A methionine on one helix of the target, an anti-sigma factor antagonist from Eubacteriales, lay cradled by aromatic side chains of the starting nanobody. Around it stretched a largely hydrophobic helical surface, bordered by short loops. All structures and outcomes described here were predicted by computation, and none was measured in an experiment.

Target sequence: MPVETQLNVKTRDAGGKTLIFDLSGDLTRQGEEEMISSYTLASRRGTIKFIYNFARVGDINSTGIAILIGIISEARKSNNQKIIVCNLNPHYEKVFKMVGLPKYIEIVSEEKQALEDRV

Starting nanobody: DVQLVESGGGLVQPGGSLRLSCAASGDISSSSIMGWYRQAPGKQRELVATILPGDLPAYADSVKGRFTISRDNAKNTVYLQMNSLRPEDTAVYYCNAVVLGGRYSIYFYWGQGTLVTVSS

In silico complex, binder last:
């Protein structure tokens, strides 16, 4: 059985207090520090629109979902932060939608849609 | 494997309240997503409420403000408090658990259902 691929997070500044988080590897417990620290730093620096790009994410497990939800919960405390997810594998996209995550985050197909100023 | 057992359904007058319980056993954790779905006669099964890790709830618009989902992780039990019940809430209510195991493994577990009837 192959071992989990370490999660890495790289950021791209999109202007307008918008930051893109390019995720690669597996979203599991191993990725917690990278996910939390990158969010926290961006939030402290004034980011208000957080775009999580899942294009290079492999596996997602229940612990990985919990990490993402922890970030959602922190963003809700700020009242003005928006979290957008793009390029999610269709199987995971279906699960995210089924369990009600769209009540808290925007799920779009491509990064271009995440960068559009909607509503 | 996960087993889910619902209880608390019954007959209630409009405006009344019921509390549903779903006891889970087997390989389940506090990181699992649990929830309630319902199916009225002639309709498709629809989301009512989910409780996400960290006890973050998500509600269908039709029940928001009237229903409350909660979880007791020590008892592996999820509750749905249903207040201000309306006839359109009449349905079989199913408990659900979703477990993501990695390698695109996604497991869905369903209870047997418990009937809720809201009628004068």
């Amino acid at each position: 059985m192959p071992v989990e691929t370490q999660l890495n997070v790289k950021t791209r500044d999109a202007g307008g207090k918008t930051l893109i988080f390019d995720l690669s590897g597996d979203l599991t417990r191993q990725g917690e520090e990278e996910m939390i620290s990158s969010y926290t730093l961006a939030s402290r620096r004034g980011t208000i629109k957080f775009i999580y790009n899942f294009a290079r994410v492999g596996d997602i497990n229940s612990t990985g979902i919990a990490i993402l939800i922890g970030i959602i919960s922190e963003a809700r405390k700020s009242n003005n932060q928006k979290i957008i997810v793009c390029n999610l594998n269709p199987h995971y996209e279906k699960v995210f939608k089924m369990v009600g995550l769209p009540k808290y985050i925007e799920i779009v197909s491509e990064e271009k849609q995440a960068l559009e100023d909607r509503v | 494997d996960v087993q889910l057992v619902e209880s608390g359904g019954g007959l209630v007058q409009p405006g009344g309240s019921l509390r549903l319980s779903c006891a889970a056993s087997g390989d389940i954790s506090s990181s699992s997503i649990m929830g309630w779905y319902r199916q009225a006669p002639g309709k498709q099964r629809e989301l009512v409420a989910t409780i996400l890790p960290g006890d973050l709830p998500a509600y269908a618009d039709s029940v928001k403000g009237r229903f409350t989902i909660s979880r007791d992780n020590a008892k592996n039990t999820v509750y749905l408090q249903m207040n201000s019940l309306r006839p359109e809430d009449t349905a079989v209510y199913y408990c659900n658990a979703v477990v993501l195991g990695g390698r695109y493994s996604i497991y869905f577990y369903w209870g047997q259902g418990t009937l809720v009837t809201v009628s004068s």

Residues are numbered sequentially along each chain, without an antibody numbering scheme. The methionine was the target's Met98, and the binder's Tyr37, Phe108 and Trp110 surrounded it. CDR2 covered the target's Ile69 and Val99, while CDR3 reached its Ile65, Tyr92 and the loop around Asp59. Each candidate was made from the working design, the best so far, and compared with it.

## Candidate 1: R103K+F108Y

With R103K+F108Y, both in CDR3, the modelled interaction got stronger. Lys103 kept the arginine's contact with the target's Pro2 and its backbone hydrogen bond to Asp59, and Tyr108 rested against Met98 as the phenylalanine had. Elsewhere, the binder's Tyr104 gained contact with Asp59, while its Tyr59 lost a backbone hydrogen bond to the target's Lys103. These shifts did not clearly explain the gain, and neither mutation could be credited alone. Both entered the working design.

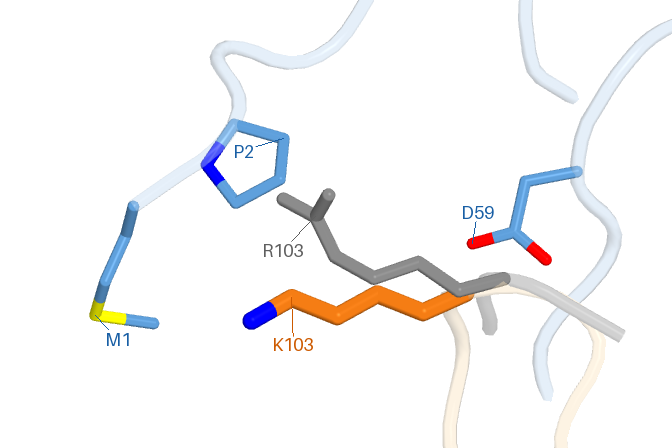
R103K beside the target's Met1, Pro2 and Asp59, with the old side chain gray, the new one orange and target residues blue. Dashes in these pictures mark polar contacts in a single prediction; only those that persist from model to model count as bonds in the text.

## Candidate 2: Y104D

Y104D, in CDR3, was disfavored by the calculation. The tyrosine had lain against the target's Gly58, Asp59 and Tyr92. Aspartate kept the backbone hydrogen bond to Asp59 and added hydrogen bonding to Tyr92, but it brought a negative charge close to that of Asp59. Repulsion probably outweighed the new bonds, and the mutation was dropped.

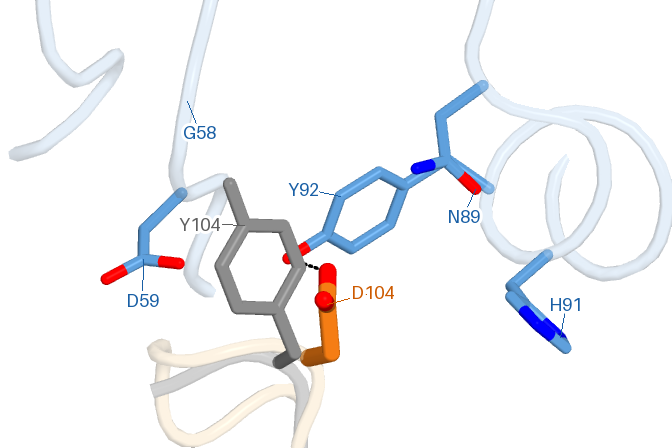
Y104D with the target's Gly58, Asp59 and Tyr92.

## Candidate 3: L100F

L100F made the nanobody more likely to bind, by the model. This CDR3 leucine had nestled among the target's Ile60, Asn61, Ile65 and Tyr92, with its backbone hydrogen-bonded to Ser62. Phenylalanine preserved all of that and also reached Val95 and Phe96. The larger nonpolar ring appeared to fill the hydrophobic pocket more completely, although CDR2 gave up some contact with Val99 and Ile69. Phe100 was carried forward.

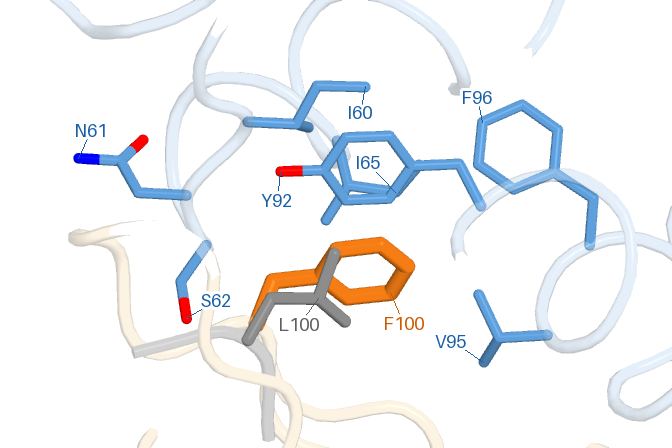
L100F among the target's Ile60, Ile65, Tyr92, Val95 and Phe96.

## Candidate 4: P57Q+N96S

The pair P57Q+N96S weakened the modelled interaction. In CDR2, Gln57 retained the proline's backbone hydrogen bond to the target's Tyr104, though the binder's Leu52 lost touch with that tyrosine. At the base of CDR3, Asn96 had only grazed Met98, and serine made no lasting contact. Losing proline's rigidity may have loosened CDR2, but the two effects could not be separated. Neither mutation was kept.

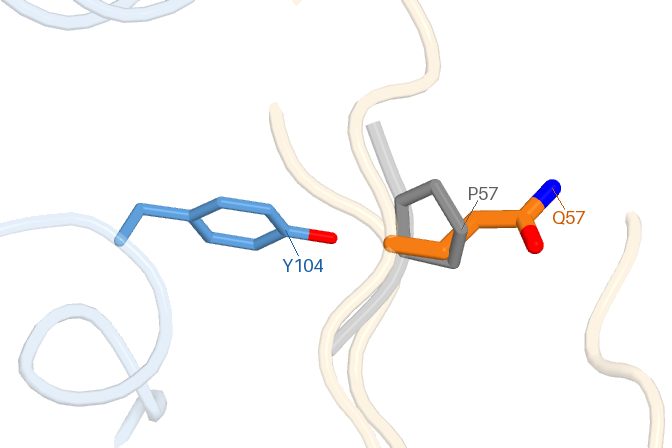
P57Q next to the target's Tyr104.

## Candidate 5: P57V+A58L

P57V+A58L, at adjacent CDR2 positions, left the nanobody far less likely to bind, by the model. Val57 lost the backbone hydrogen bond to the target's Tyr104. Ala58 had sat against the target's Gly100 and Lys103, whereas leucine met its Ile69 and Tyr104, and the binder's Pro53 came away from Ala66 and Ile69. The loop seemed to have been pushed out of its seat, and both mutations were discarded.

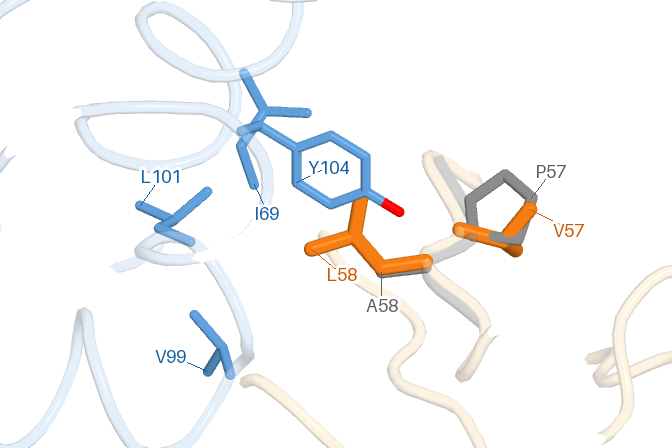
P57V+A58L near the target's Ile69, Val99, Leu101 and Tyr104, with the old binder laid onto the new pose.

## Candidate 6: F100W

The calculation disfavored F100W. Tryptophan formed a hydrogen bond to the backbone of the target's Ile60 and still touched Ile65 and Val95. However, it lost the phenylalanine's contacts with Tyr92 and Phe96, along with the backbone hydrogen bonds to Ser62. The double ring was probably too bulky to sit the same way in the pocket, so Phe100 stayed.

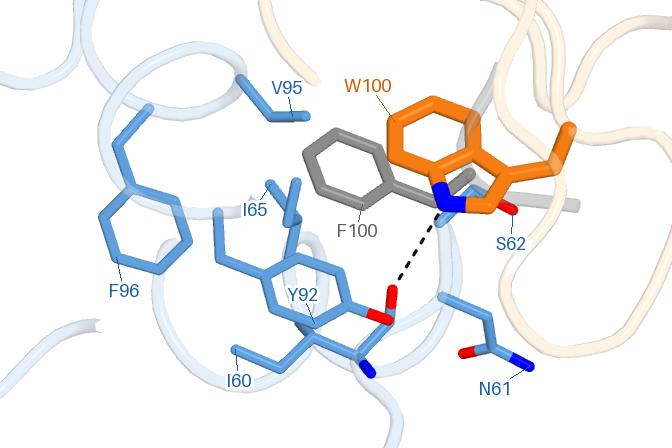
F100W with the target's Ile60, Ser62, Ile65, Tyr92 and Phe96.

## Candidate 7: L52F

L52F, in CDR2, strengthened the modelled interaction. In the working design, leucine had touched the target's Ile69 and Tyr104. Phenylalanine spanned Ile69, Val99 and Leu101, the patch that leucine had reached in the starting design. The binder's Ile33 and Leu56 also gained contact with Ile65 and Ile69, respectively. A broad ring plausibly covered these aliphatic side chains better, and Phe52 joined the working design.

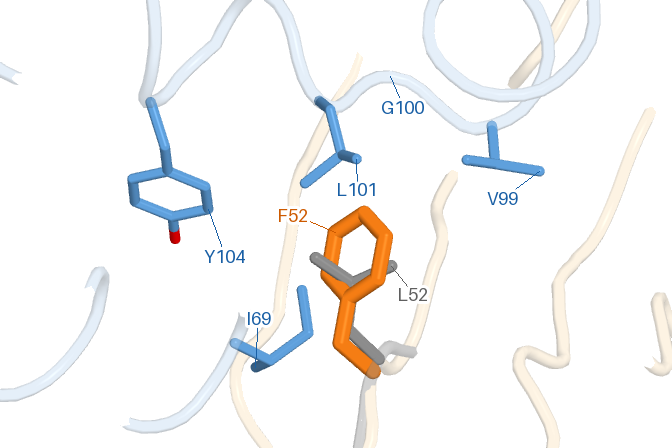
L52F against the target's Ile69, Val99 and Leu101.

## Candidate 8: P57I+F100L

After P57I+F100L, the modelled interaction was weaker. Ile57 maintained the backbone hydrogen bond to the target's Tyr104. Returning to leucine at position 100 gave up the target's Val95 and Phe96, and the binder's Val98 lost contact with Val99. A less fully occupied pocket would fit the earlier comparison of these two side chains, though replacing the proline may also have contributed. The working design was unchanged.

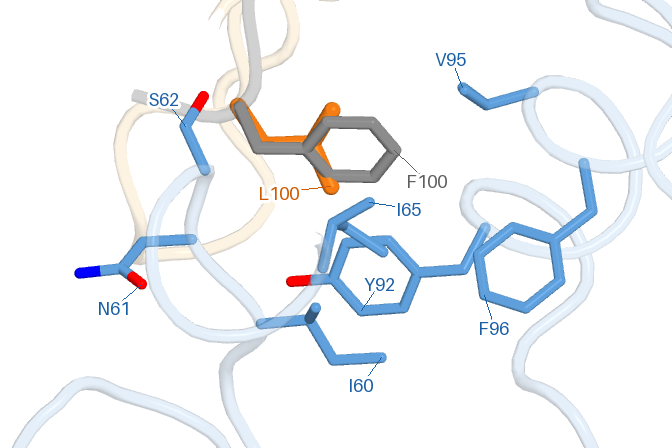
F100L amid the target's Ile65, Tyr92, Val95 and Phe96.

## Candidate 9: F100Y

F100Y was strongly disfavored by the calculation. Tyrosine kept the backbone hydrogen bonds to the target's Ser62 but no longer contacted Ile60 or Phe96, and the binder's Tyr104 lost its backbone hydrogen bond to Asp59. The only chemical addition was a hydroxyl, which found no hydrogen-bond partner on the target. Placing such a group in a snug, nonpolar pocket was probably costly, and the mutation was set aside.

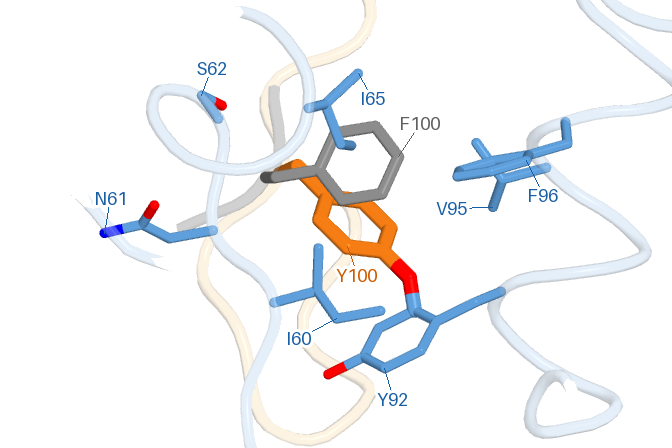
F100Y surrounded by the target's Ile60, Ser62, Ile65, Tyr92 and Phe96.

## Candidate 10: Y104G

With Y104G, the nanobody was about as likely to bind as before, by the model. Removing the side chain ended its contacts with the target's Gly58 and Asp59, but the backbone hydrogen bond to Asp59 survived. The ring therefore seemed to contribute little, which suggested that aspartate had suffered from its charge more than from its small size. The working design retained tyrosine.

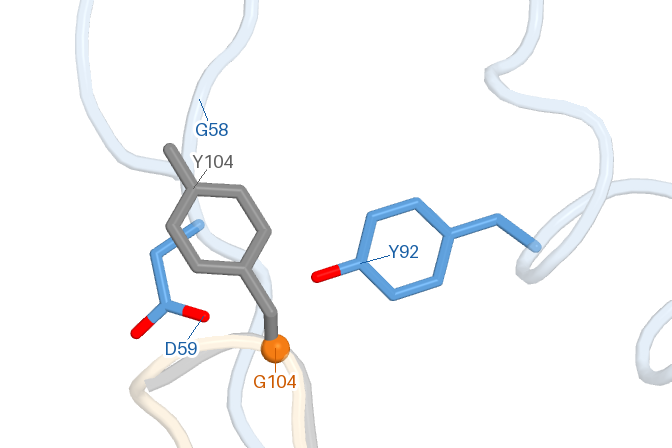
Y104G alongside the target's Gly58, Asp59 and Tyr92.

## Candidate 11: A58L

On its own, A58L made the modelled interaction much weaker. Alanine had touched the target's Lys103, while leucine pressed against its Ile69, Gly100 and Tyr104. The binder's Tyr59 lost its backbone hydrogen bond to that lysine, and CDR1 lost contacts with Ser62 and Ile65. The extra bulk apparently shifted the nanobody's seating, which could also account for much of the loss with P57V+A58L. Ala58 remained.

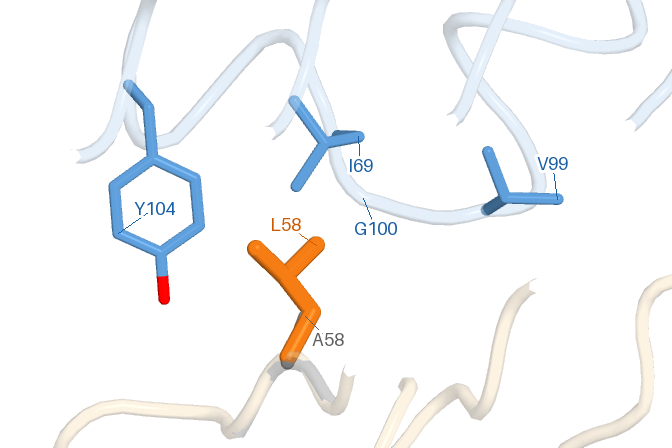
A58L by the target's Ile69, Gly100 and Tyr104, with the old binder laid onto the new pose.

## Candidate 12: F100Y+K103R

Combining F100Y+K103R made the nanobody much less likely to bind, by the model. Arg103 held the same backbone hydrogen bond to the target's Asp59 as lysine had. Tyr100 reached Phe96 this time but again lacked contact with Ile60, and the binder's Trp110 parted from Met98. Since F100Y alone had caused a similarly large loss, the hydroxyl was the likelier cause. Neither mutation was adopted.

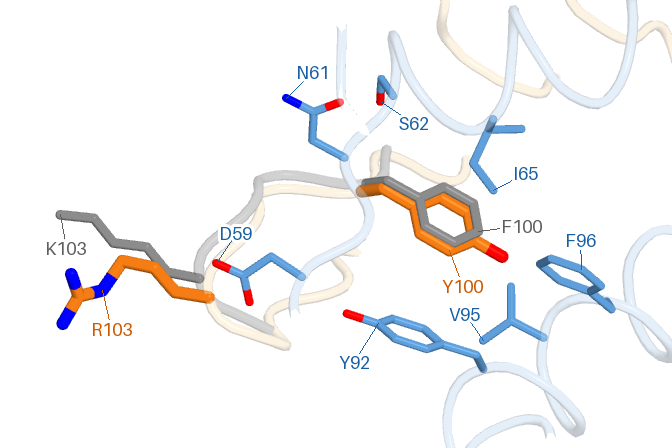
F100Y+K103R with the target's Asp59, Ile65, Tyr92 and Phe96.

## Candidate 13: S31Q+Y59F

The calculation was essentially indifferent to S31Q+Y59F. In CDR1, Ser31 had touched the target's Ser62, whereas the longer glutamine hydrogen-bonded to Thr63 and leaned on Ala66. In CDR2, Phe59 preserved the hydrogen bond to the target's Lys103, which used the backbone and needed no tyrosine hydroxyl. The new contacts brought no evident net benefit, and the pair was not carried forward.

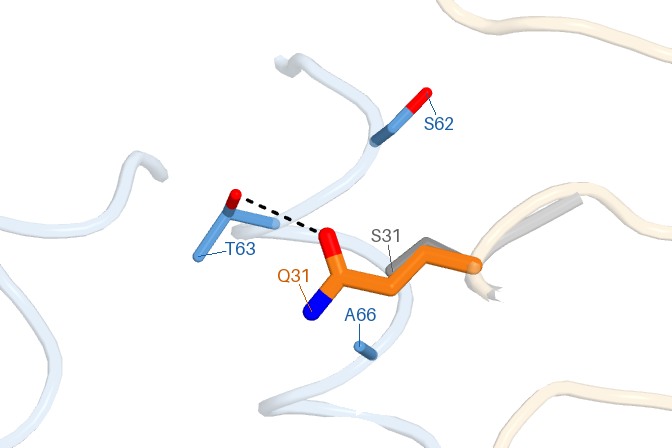
S31Q near the target's Ser62, Thr63 and Ala66.

## Candidate 14: Y104L

Y104L left the modelled interaction about level. Leucine exchanged the tyrosine's contacts with the target's Gly58 and Asp59 for contact with Tyr92, and the backbone hydrogen bond to Asp59 persisted. As with glycine, the position seemed tolerant of an uncharged replacement. Tyrosine stayed in place.

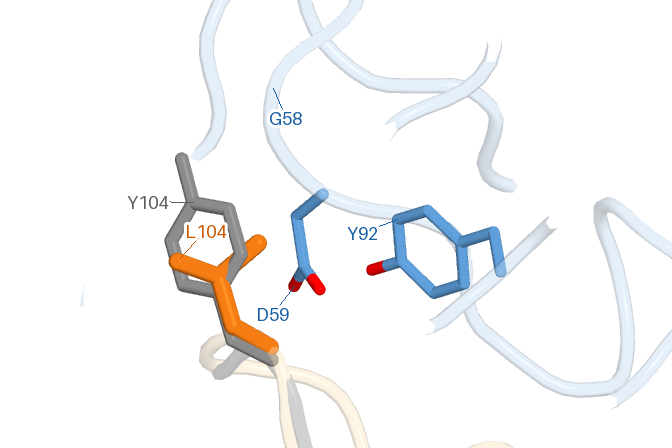
Y104L beside the target's Gly58, Asp59 and Tyr92.

## Candidate 15: S31D

By the model, S31D made the nanobody less likely to bind. Aspartate kept the serine's contact with the target's Ser62, reached Ala66 and hydrogen-bonded to Thr63. Farther away, the binder's Val98, Tyr104 and Trp110 lost contact with Val99, Asp59 and Met98, respectively. The local contacts did not explain the decline, though partly shielding a charge from water may have cost more than the hydrogen bond returned. Ser31 was retained.

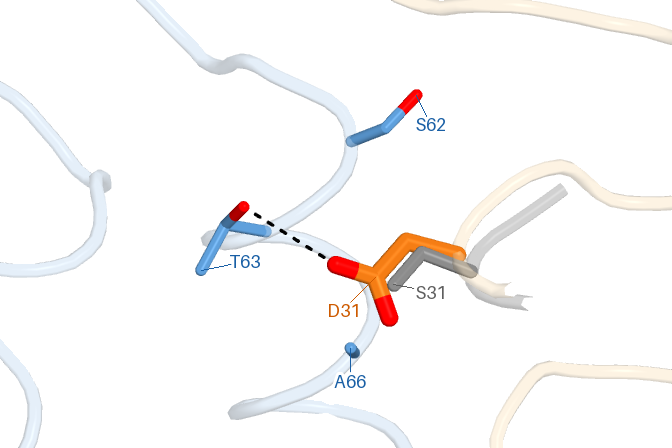
S31D with the target's Ser62, Thr63 and Ala66.

## Candidate 16: Y108I

Y108I was neither favored nor disfavored to any clear degree by the calculation. Tyrosine had covered the target's Val95 and Met98, while isoleucine touched only Met98, and the binder's Trp110 lost contact with that methionine. A nonpolar side chain without a ring appeared sufficient here. The working design kept Tyr108.

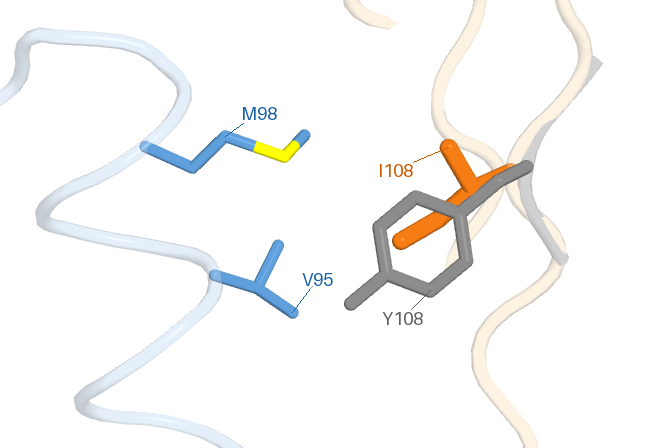
Y108I next to the target's Val95 and Met98.

## The final design

The best design overall was candidate 7, which carried L52F+L100F+R103K+F108Y. It was far more likely to bind than the starting nanobody, by the model, and its interface was predicted with confidence.

Final nanobody: DVQLVESGGGLVQPGGSLRLSCAASGDISSSSIMGWYRQAPGKQRELVATIFPGDLPAYADSVKGRFTISRDNAKNTVYLQMNSLRPEDTAVYYCNAVVFGGKYSIYYYWGQGTLVTVSS

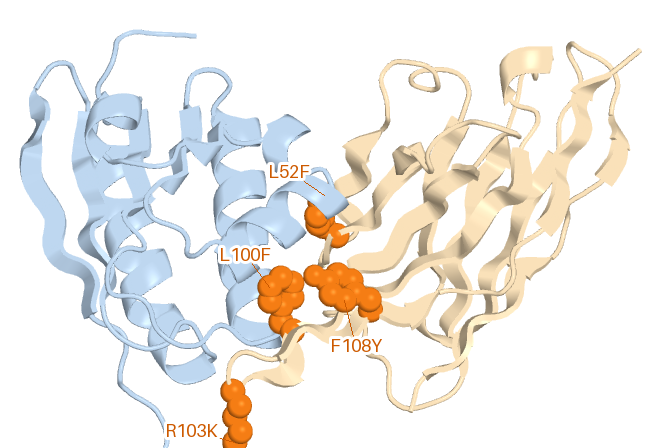
The whole final complex, with the target pale blue, the binder pale orange and the side chains that differ from the start as orange spheres.

## What this target wants

The predictions favored phenylalanine at two hydrophobic sites. Binder position 100 filled the pocket lined by the target's Ile60, Ile65, Tyr92, Val95 and Phe96, while its backbone bonded to Ser62. Leucine seemed too small there, tryptophan too large and tyrosine too polar. Position 52 covered the target's Ile69, Val99 and Leu101, where phenylalanine also outdid leucine.

The favored design enclosed the target's Met98 with Tyr37, Trp110 and a residue at position 108 that could be tyrosine or isoleucine. Its polar anchors included hydrogen bonds from Tyr37 and Thr50 to the target's backbone and a salt bridge from Asp61 to the target's Lys103, though these three binder residues were never varied. Backbone hydrogen bonds tied CDR2 to the target's Lys103 and Tyr104, and CDR3 to its Asp59.

In CDR2, the predictions favored a small alanine at position 58 and, less certainly, proline at 57, which was only replaced alongside other mutations. Binder position 104 accepted tyrosine, leucine or glycine. The changes to avoid, by the model, were a hydroxyl in the pocket at position 100, added bulk at 58, and aspartate at 31 or 104, even where it offered a new hydrogen bond.